# Fitting a nanobody to a bacterial dehydratase

At the very end of the target chain sits a leucine whose backbone is available for hydrogen bonding. It belongs to a bacterial 4a-hydroxytetrahydrobiopterin dehydratase and borders the largely helical site that our nanobody faces. Nothing here has been assayed: every structure and every effect on binding is a model's prediction.

Target sequence: MPNRLTEAQIHQHMRNLPGWTTDGQSLFYVQTFEDFVDAIAFVNQLIEPAEELGHHPDITIQYNRVSLQLTTHDAQGLTHLDFQLAHKILQL

Starting nanobody: QVQLQESGGGLVQAGGSLRLSCVASGRTVADYLMVWFRQAPGKERKFVAAIGRTNKLYAESVKGRFTISRDNAKNTVHLQMNSLKPEDTAVYYCHSTDDTGEDDYWGKGTQVTVSS

Here is the predicted structure of the unmutated complex.
Amino acid sequence: MPNRLTEAQIHQHMRNLPGWTTDGQSLFYVQTFEDFVDAIAFVNQLIEPAEELGHHPDITIQYNRVSLQLTTHDAQGLTHLDFQLAHKILQL
Amino acid sequence: QVQLQESGGGLVQAGGSLRLSCVASGRTVADYLMVWFRQAPGKERKFVAAIGRTNKLYAESVKGRFTISRDNAKNTVHLQMNSLKPEDTAVYYCHSTDDTGEDDYWGKGTQVTVSS
Repeated sequence: MPNRLTEAQIHQHMRNLPGWTTDGQSLFYVQTFEDFVDAIAFVNQLIEPAEELGHHPDITIQYNRVSLQLTTHDAQGLTHLDFQLAHKILQL
Repeated sequence: QVQLQESGGGLVQAGGSLRLSCVASGRTVADYLMVWFRQAPGKERKFVAAIGRTNKLYAESVKGRFTISRDNAKNTVHLQMNSLKPEDTAVYYCHSTDDTGEDDYWGKGTQVTVSS
């Protein structure tokens, strides 16, 4: 069972996670692309890191705008898996 | 040992342009997340721009004005800053971390001052 992070641990992880925001329960990321083709290409790049970790974001696509939300349902909050995936996404 | 060295700062009038560079050693800029942060006096350090393998991300306050790029042959990341405003005045820091977010490497910073 992945361990739910404390508020202090979340604060520390957020320092090195530019572009992501949090409410303490989920991580949120929004990026607007030049067009729909670029937005879908970005979404397709999410497949490999999500499958490797066995951890997947909620994905919303509104034309050229992609919104991601990460949380660990079994922990009812944020875990290291959420931050691992968020960092891998930043490296795309 | 990872080292990051920024350059290209200076004094510029509002509306002007500057190009910052960050030369890395001990780490290949193409393989790691590279980030520009800035810190105004008395304020917290704030995110400016990031570059991954292909994706680029910008703080809302700089979109359309700043461009991050990478020269892999010189192991260097650049920040092109156009249409500069007095509120862009800050020390600009180059930052690198691994995919866990636990390794932190920071440059010493370069001062950018935008006069009105």

Numbering is sequential along each chain, with no antibody scheme applied. Initially, binder Arg53, Thr54 and Asn55 in CDR2 form backbone hydrogen bonds with that leucine, target Leu92. CDR1 rests against target Pro18 and Leu90, while CDR3 reaches target Asn16, Lys88 and Gln91. Each candidate is built from, and compared with, the best design so far, called the parent sequence.

## L33Q/T54Q

What do glutamines in CDR1 and CDR2 do?

Result: The candidate underperforms in silico, so the parent sequence stays. Binder Gln33 keeps leucine's contact with target Leu90 and adds a backbone hydrogen bond to target Gln91. Binder Gln54 gains a bond to target Gln45, while its neighbour Asn55 loses one to target Gln31. New hydrogen bonds may not repay the cost of pulling polar groups out of water.

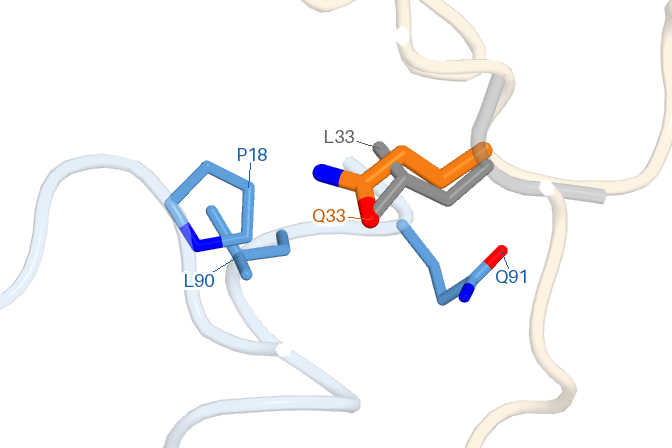
L33Q, with the old side chain gray, the new one orange, and target Pro18, Leu90 and Gln91 blue. Throughout, dashed lines are the polar contacts of just the one model drawn; only those that persist from model to model count as bonds in the text.

## L33R/V35I/L57F/D104I

How does a CDR1 arginine fare alongside three hydrophobic replacements?

Result: The set is predicted to destabilize the complex greatly and is dropped. In the parent sequence, these positions meet target Leu90, Pro18, Tyr29 and Asn16, respectively. The candidate cannot be placed reliably, so a charge beside target Leu90 is only a suspect.

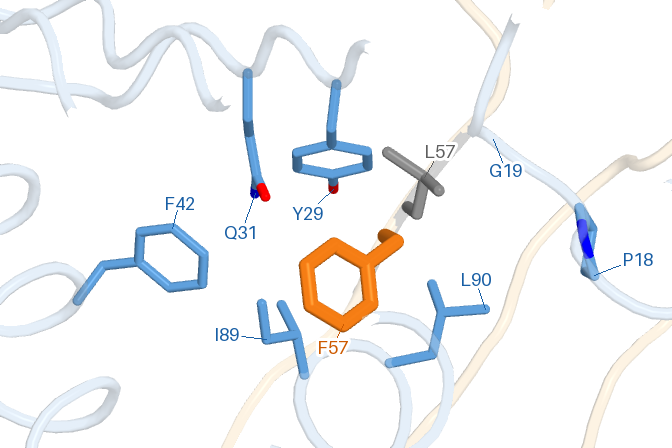
L57F with target Pro18, Tyr29 and Phe42.

## N55Y/T97S/D99S/G101T

What if CDR2 gains a tyrosine and CDR3 takes small hydroxyl side chains?

Result: This candidate outperforms in silico and becomes the parent sequence. Binder Asn55 touches target Gln31 and Phe42; its replacement, Tyr55, lies against target Phe33, Phe42, Gln45 and Leu92, preserving the backbone bond. A ring plausibly suits this largely hydrophobic patch.

In CDR3, Ser97 hydrogen-bonds to target His87, and Ser99 leans on the same histidine, giving up aspartate's salt bridge to target Lys88. Binder Thr101 makes no lasting contact. No single mutation can claim the gain.

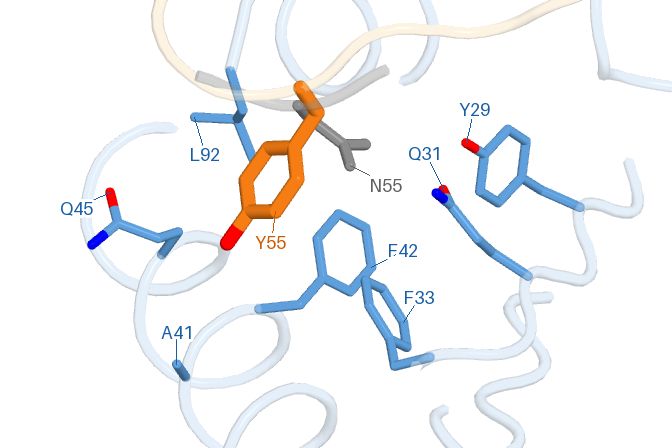
N55Y with target Phe33, Phe42, Gln45 and Leu92.

## L33T/G52I/T54V/E102N

What follows from three beta-branched residues and a CDR3 asparagine?

Result: The candidate underperforms badly in silico, has no dependable pose and is discarded. Binder Gly52 grazes target Leu90, Gln91 and Leu92, so isoleucine may crowd the backbone pairing next door.

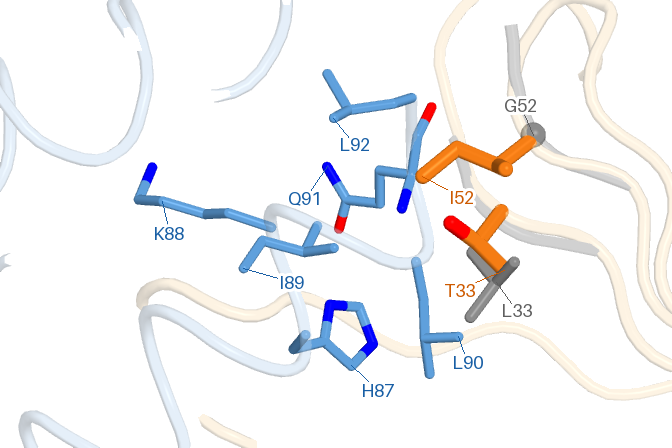
L33T/G52I laid onto the parent's pose, with target Leu90, Gln91 and Leu92.

## D31N/E102L

What happens when acids in CDR1 and CDR3 become neutral?

Result: The pair is predicted to stabilize the complex and is carried forward. Where binder Glu102 only brushes target His13 and His80, Leu102 nestles against target His13, Phe83, Gln84 and His87. Binder Asn31 merely skims target Gln91. Covering these helical surfaces with a nonpolar side chain is a likely explanation, although neither mutation is tested alone.

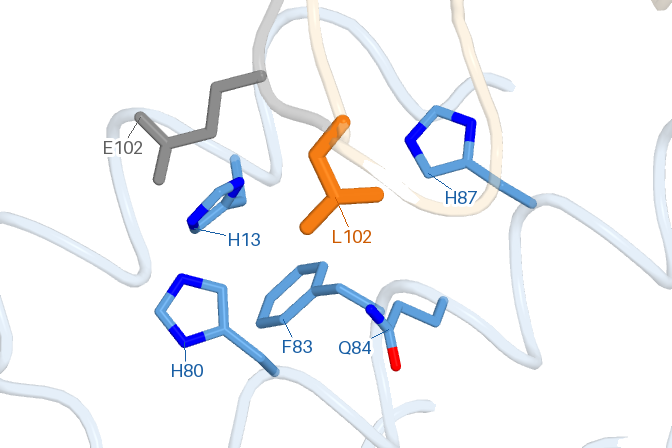
E102L with target His13, His80, Phe83, Gln84 and His87.

## L33T/T54I/K56D/S99N

How does a CDR2 charge reversal play out, with further mutations in every CDR?

Result: The candidate is predicted to destabilize the complex severely and is set aside. In the parent sequence, Leu33 covers target Leu90 and Gln91, and Ser99 fits against target His87 and Lys88. Either fit could suffer, but no trustworthy pose shows how.

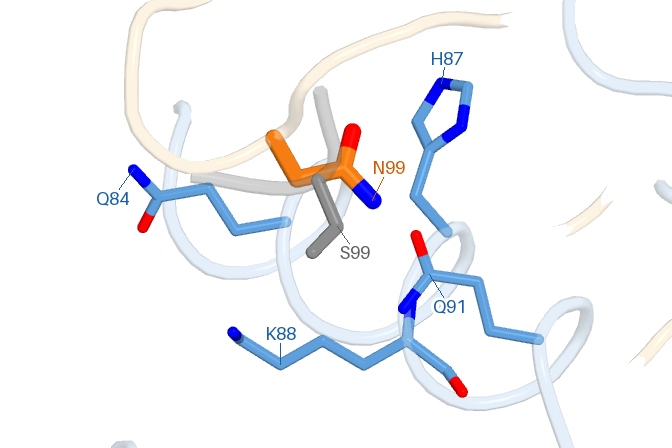
S99N laid onto the parent's pose, with target His87, Lys88 and Gln91.

## L33F/R53D/T54N/S97A

What about a ring in CDR1, an acid and an amide in CDR2, and alanine in CDR3?

Result: This combination underperforms heavily in silico and is not kept. Alanine lacks the hydroxyl that binder Ser97 offers target His87, and the CDR2 mutations fall where the backbone pairs with target Leu92. With the placement uncertain, the cause stays open.

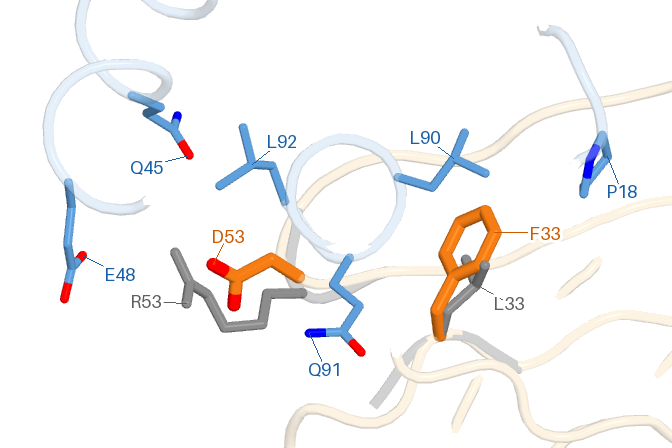
L33F/R53D laid onto the parent's pose, with target Gln45, Glu48, Leu90 and Leu92.

## Y32L/Y55W/S97G/L102F

Suppose binder positions 55 and 102 grow while 32 and 97 shrink?

Result: The mutations are predicted to destabilize the complex sharply, and the parent sequence stands. No reliable pose emerges. Binder Tyr55 and Leu102 already sit against target Phe42 and Phe83, respectively, and bulkier replacements may not fit.

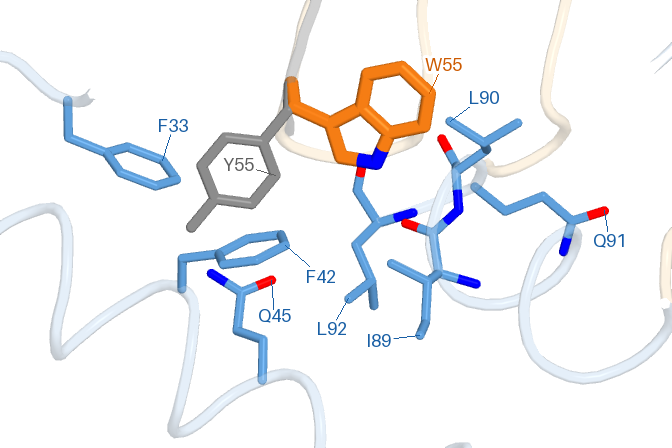
Y55W laid onto the parent's pose, with target Phe33, Phe42 and Gln45.

## L33A/Y55F

What comes of trimming a CDR1 leucine and removing the CDR2 tyrosine's hydroxyl?

Result: The candidate underperforms by a wide margin in silico and is dropped. Binder Ala33 still touches target Leu90 and Gln91. Binder Phe55 stays against target Phe42 and Leu92 but loses target Phe33, the hydrogen bond to Gln45 and the backbone bond to Leu92. The hydroxyl may help seat the loop, though alanine's smaller surface could also matter.

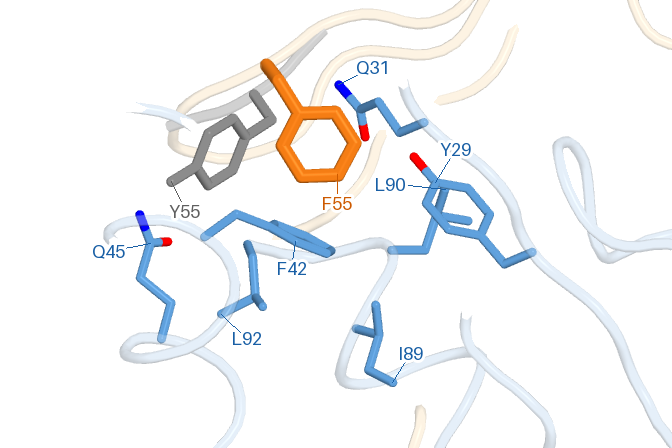
Y55F with target Phe42, Gln45 and Leu92.

## R53F/Y55F/S99K/L102E

How do phenylalanines in CDR2 combine with charges in CDR3?

Result: They are predicted to destabilize the complex strongly and are not adopted. The pose is unresolved, but the parent's geometry would put binder Lys99 near the like-charged target Lys88, and Glu102 would probably forfeit leucine's packing on target Phe83.

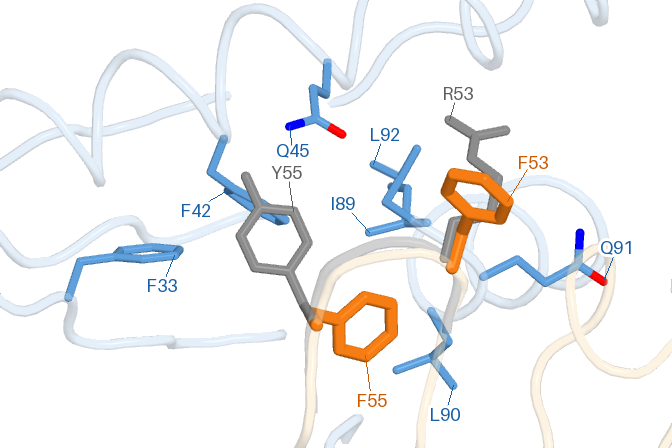
R53F/Y55F laid onto the parent's pose, with target Phe42, Gln45 and Leu92.

## G52P/Y55L/L57R/S99D

What if CDR2 takes proline, leucine and arginine while CDR3 regains an aspartate?

Result: The candidate underperforms severely in silico and is discarded, with no credible pose. Proline may distort the backbone that pairs with target Leu92, and arginine brings charge to where binder Leu57 meets the nonpolar target Pro18.

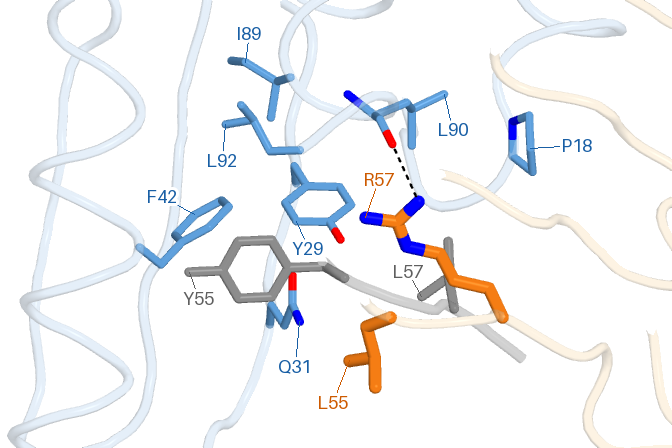
Y55L/L57R with target Pro18, Tyr29, Phe42 and Leu92.

## Y55W/L57M/T100S/D104H

How do tryptophan and methionine in CDR2 fare with serine and histidine in CDR3?

Result: The set is predicted to destabilize the complex greatly, leaving the parent sequence in place. Binder Trp55 hydrogen-bonds to the backbone of target Leu90 and Leu92 but abandons target Phe33, Phe42 and Gln45. Binder His104 touches target Asn16 without aspartate's hydrogen bond. These losses seem to outweigh new contacts from binder Met57 to target Gly19 and binder Ser100 to target Lys88.

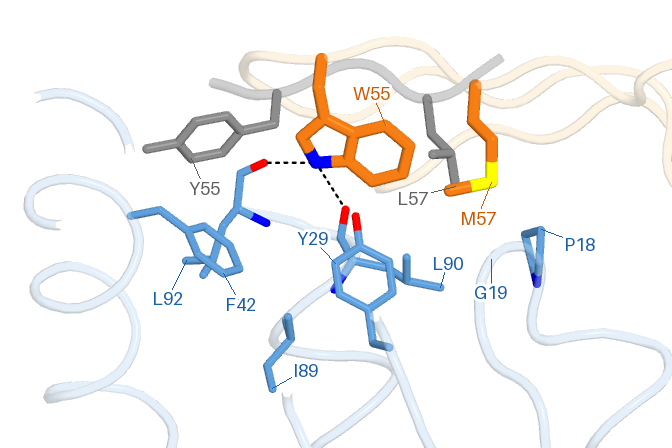
Y55W/L57M with target Pro18, Gly19, Leu90 and Leu92.

## N31D/L57N/S99V/T100V

What do adjacent CDR3 valines do, together with a CDR1 acid and a CDR2 amide?

Result: The candidate underperforms badly in silico and is dropped; its contacts cannot be assigned. Valines may suit the polar target Gln84 and Lys88 poorly, and asparagine may weaken binder Leu57's former packing on target Pro18.

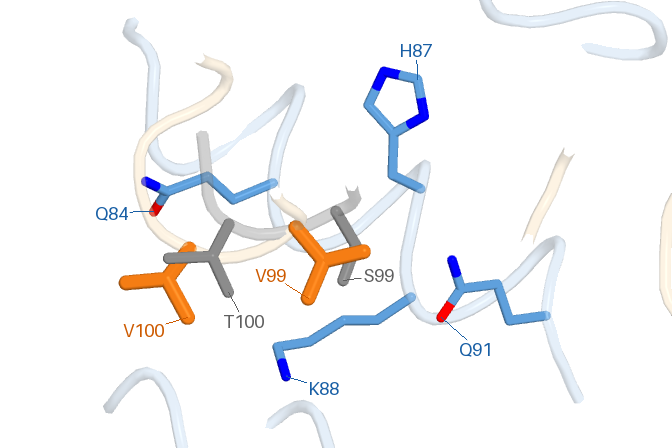
S99V/T100V with target Gln84, His87, Lys88 and Gln91.

## L33R/V35A/Y55L/L57F

What if CDR1 takes arginine and alanine while CDR2's ring moves along the loop?

Result: The mutations are predicted to destabilize the complex severely and are left behind. No convincing pose is found. Leucine cannot reproduce binder Tyr55's side-chain bond to target Gln45, and arginine again replaces a nonpolar partner of target Leu90.

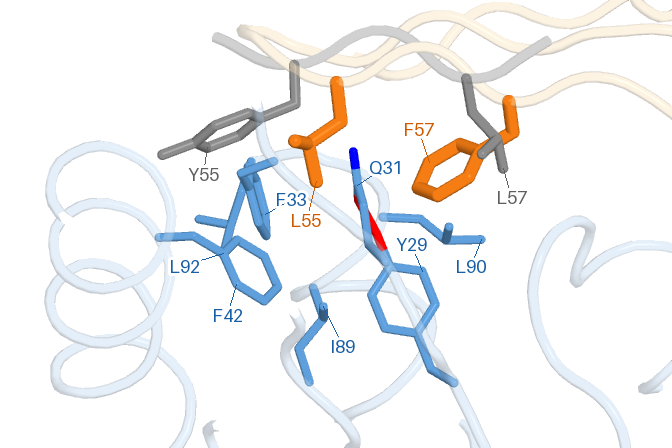
Y55L/L57F with target Tyr29, Phe33, Phe42 and Leu92.

## G52L/T54P/T100N/L102S

How do leucine and proline in CDR2 pair with asparagine and serine in CDR3?

Result: This candidate underperforms heavily in silico and is not retained. Its placement is uncertain, but proline could disturb the backbone pairing with target Leu92, and serine is probably too small to replace binder Leu102 against target His13 and Phe83.

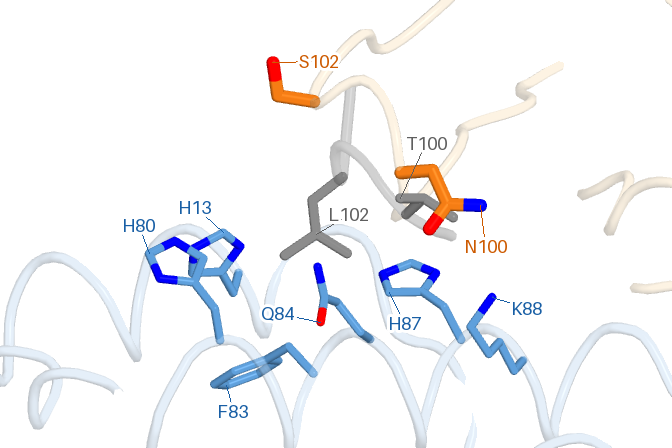
T100N/L102S laid onto the parent's pose, with target His13, Phe83 and Gln84.

## L33I/G52N/Y55F/L102H

What happens when two conservative swaps accompany a CDR2 asparagine and a CDR3 histidine?

Result: The combination is predicted to destabilize the complex sharply and is dropped. It removes the binder hydroxyl facing target Gln45, adds bulk near target Leu92 and brings polarity toward target Phe83. Without a settled pose, any of these could be responsible.

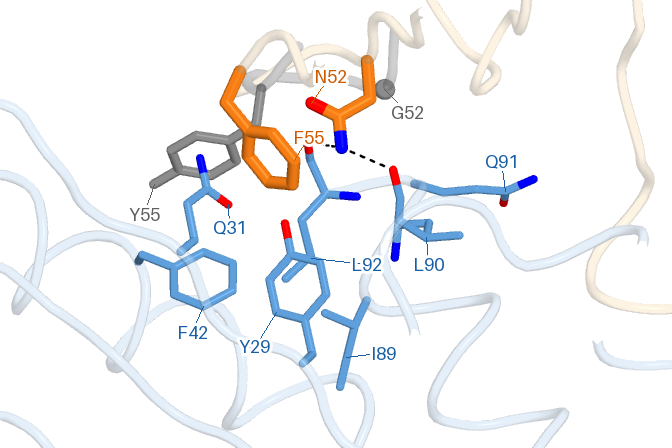
G52N/Y55F with target Phe42, Leu90, Gln91 and Leu92.

## Y32S/T54E/S97T/D103T

What about serine in CDR1, glutamate in CDR2 and threonines in CDR3?

Result: The candidate outperforms in silico and becomes the parent sequence. Binder Glu54 keeps the backbone bond to target Leu92 and adds a hydrogen bond to target Gln45, which binder Arg53 now also reaches. Binder Thr97, the starting residue restored, rests on target His87 instead of hydrogen-bonding to it. Nearby, binder Ser99 and Thr100 gain bonds to target Gln91 and Lys88, respectively, while binder Ser32 and Thr103 remain peripheral.

The richer polar network may explain the gain. Yet binder Gln54 also reaches target Gln45 in the underperforming L33Q/T54Q, so that bond alone guarantees nothing.

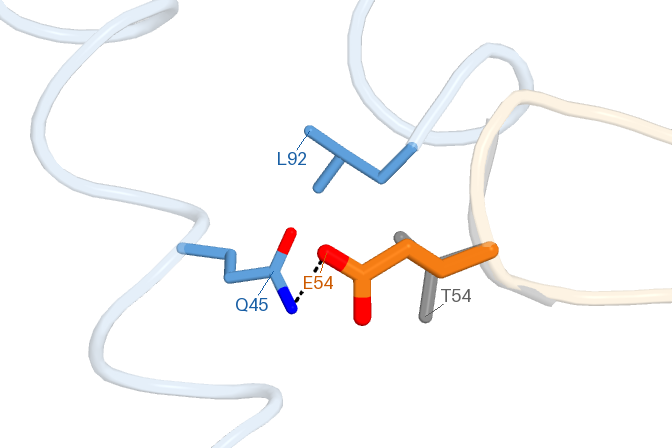
T54E with target Gln45 and Leu92.

## D31N/Y32S/T54E/N55Y/D99S/G101T/E102L/D103T together

These net mutations give the best design overall, which far outperforms the starting nanobody in silico and has a confidently predicted interface.

Final nanobody: QVQLQESGGGLVQAGGSLRLSCVASGRTVANSLMVWFRQAPGKERKFVAAIGREYKLYAESVKGRFTISRDNAKNTVHLQMNSLKPEDTAVYYCHSTDSTTLTDYWGKGTQVTVSS

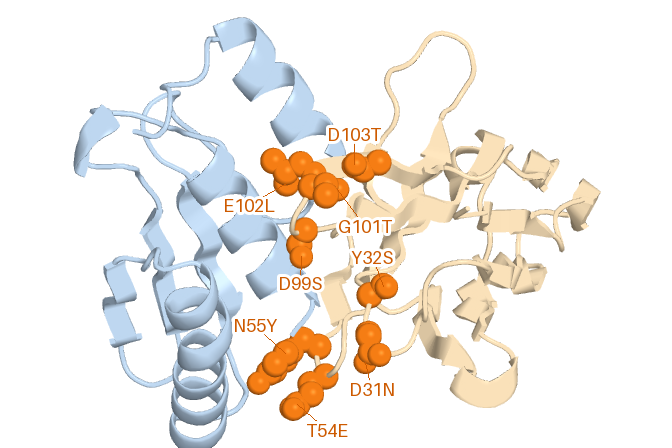
The final complex, with the target pale blue, the binder pale orange and side chains that differ from the start as orange spheres.

## What this target wants from a binder

The predictions favor two packing anchors. One is tyrosine at binder position 55, with its ring against target Phe33, Phe42 and Leu92 and a hydrogen bond to target Gln45. The other is leucine at binder position 102, among target His13, His80, Phe83, Gln84 and His87.

Around them, the predictions favor a CDR2 backbone paired with target Gln91 and Leu92, and long polar residues at binder positions 53 and 54 near target Gln45. Small hydroxyl residues at binder positions 97, 99 and 100 suit the target helix bearing His87 and Lys88. Binder Leu33 covers target Leu90, binder Phe47 and Leu57 cover target Pro18, and binder Asp104 bonds to target Asn16.

They disfavor enlarging binder Gly52, replacing Leu33 or Leu57, exchanging Tyr55 for phenylalanine, tryptophan or leucine, and making Leu102 polar or aromatic. Because every candidate carries several mutations, each of these preferences is an inference from combinations.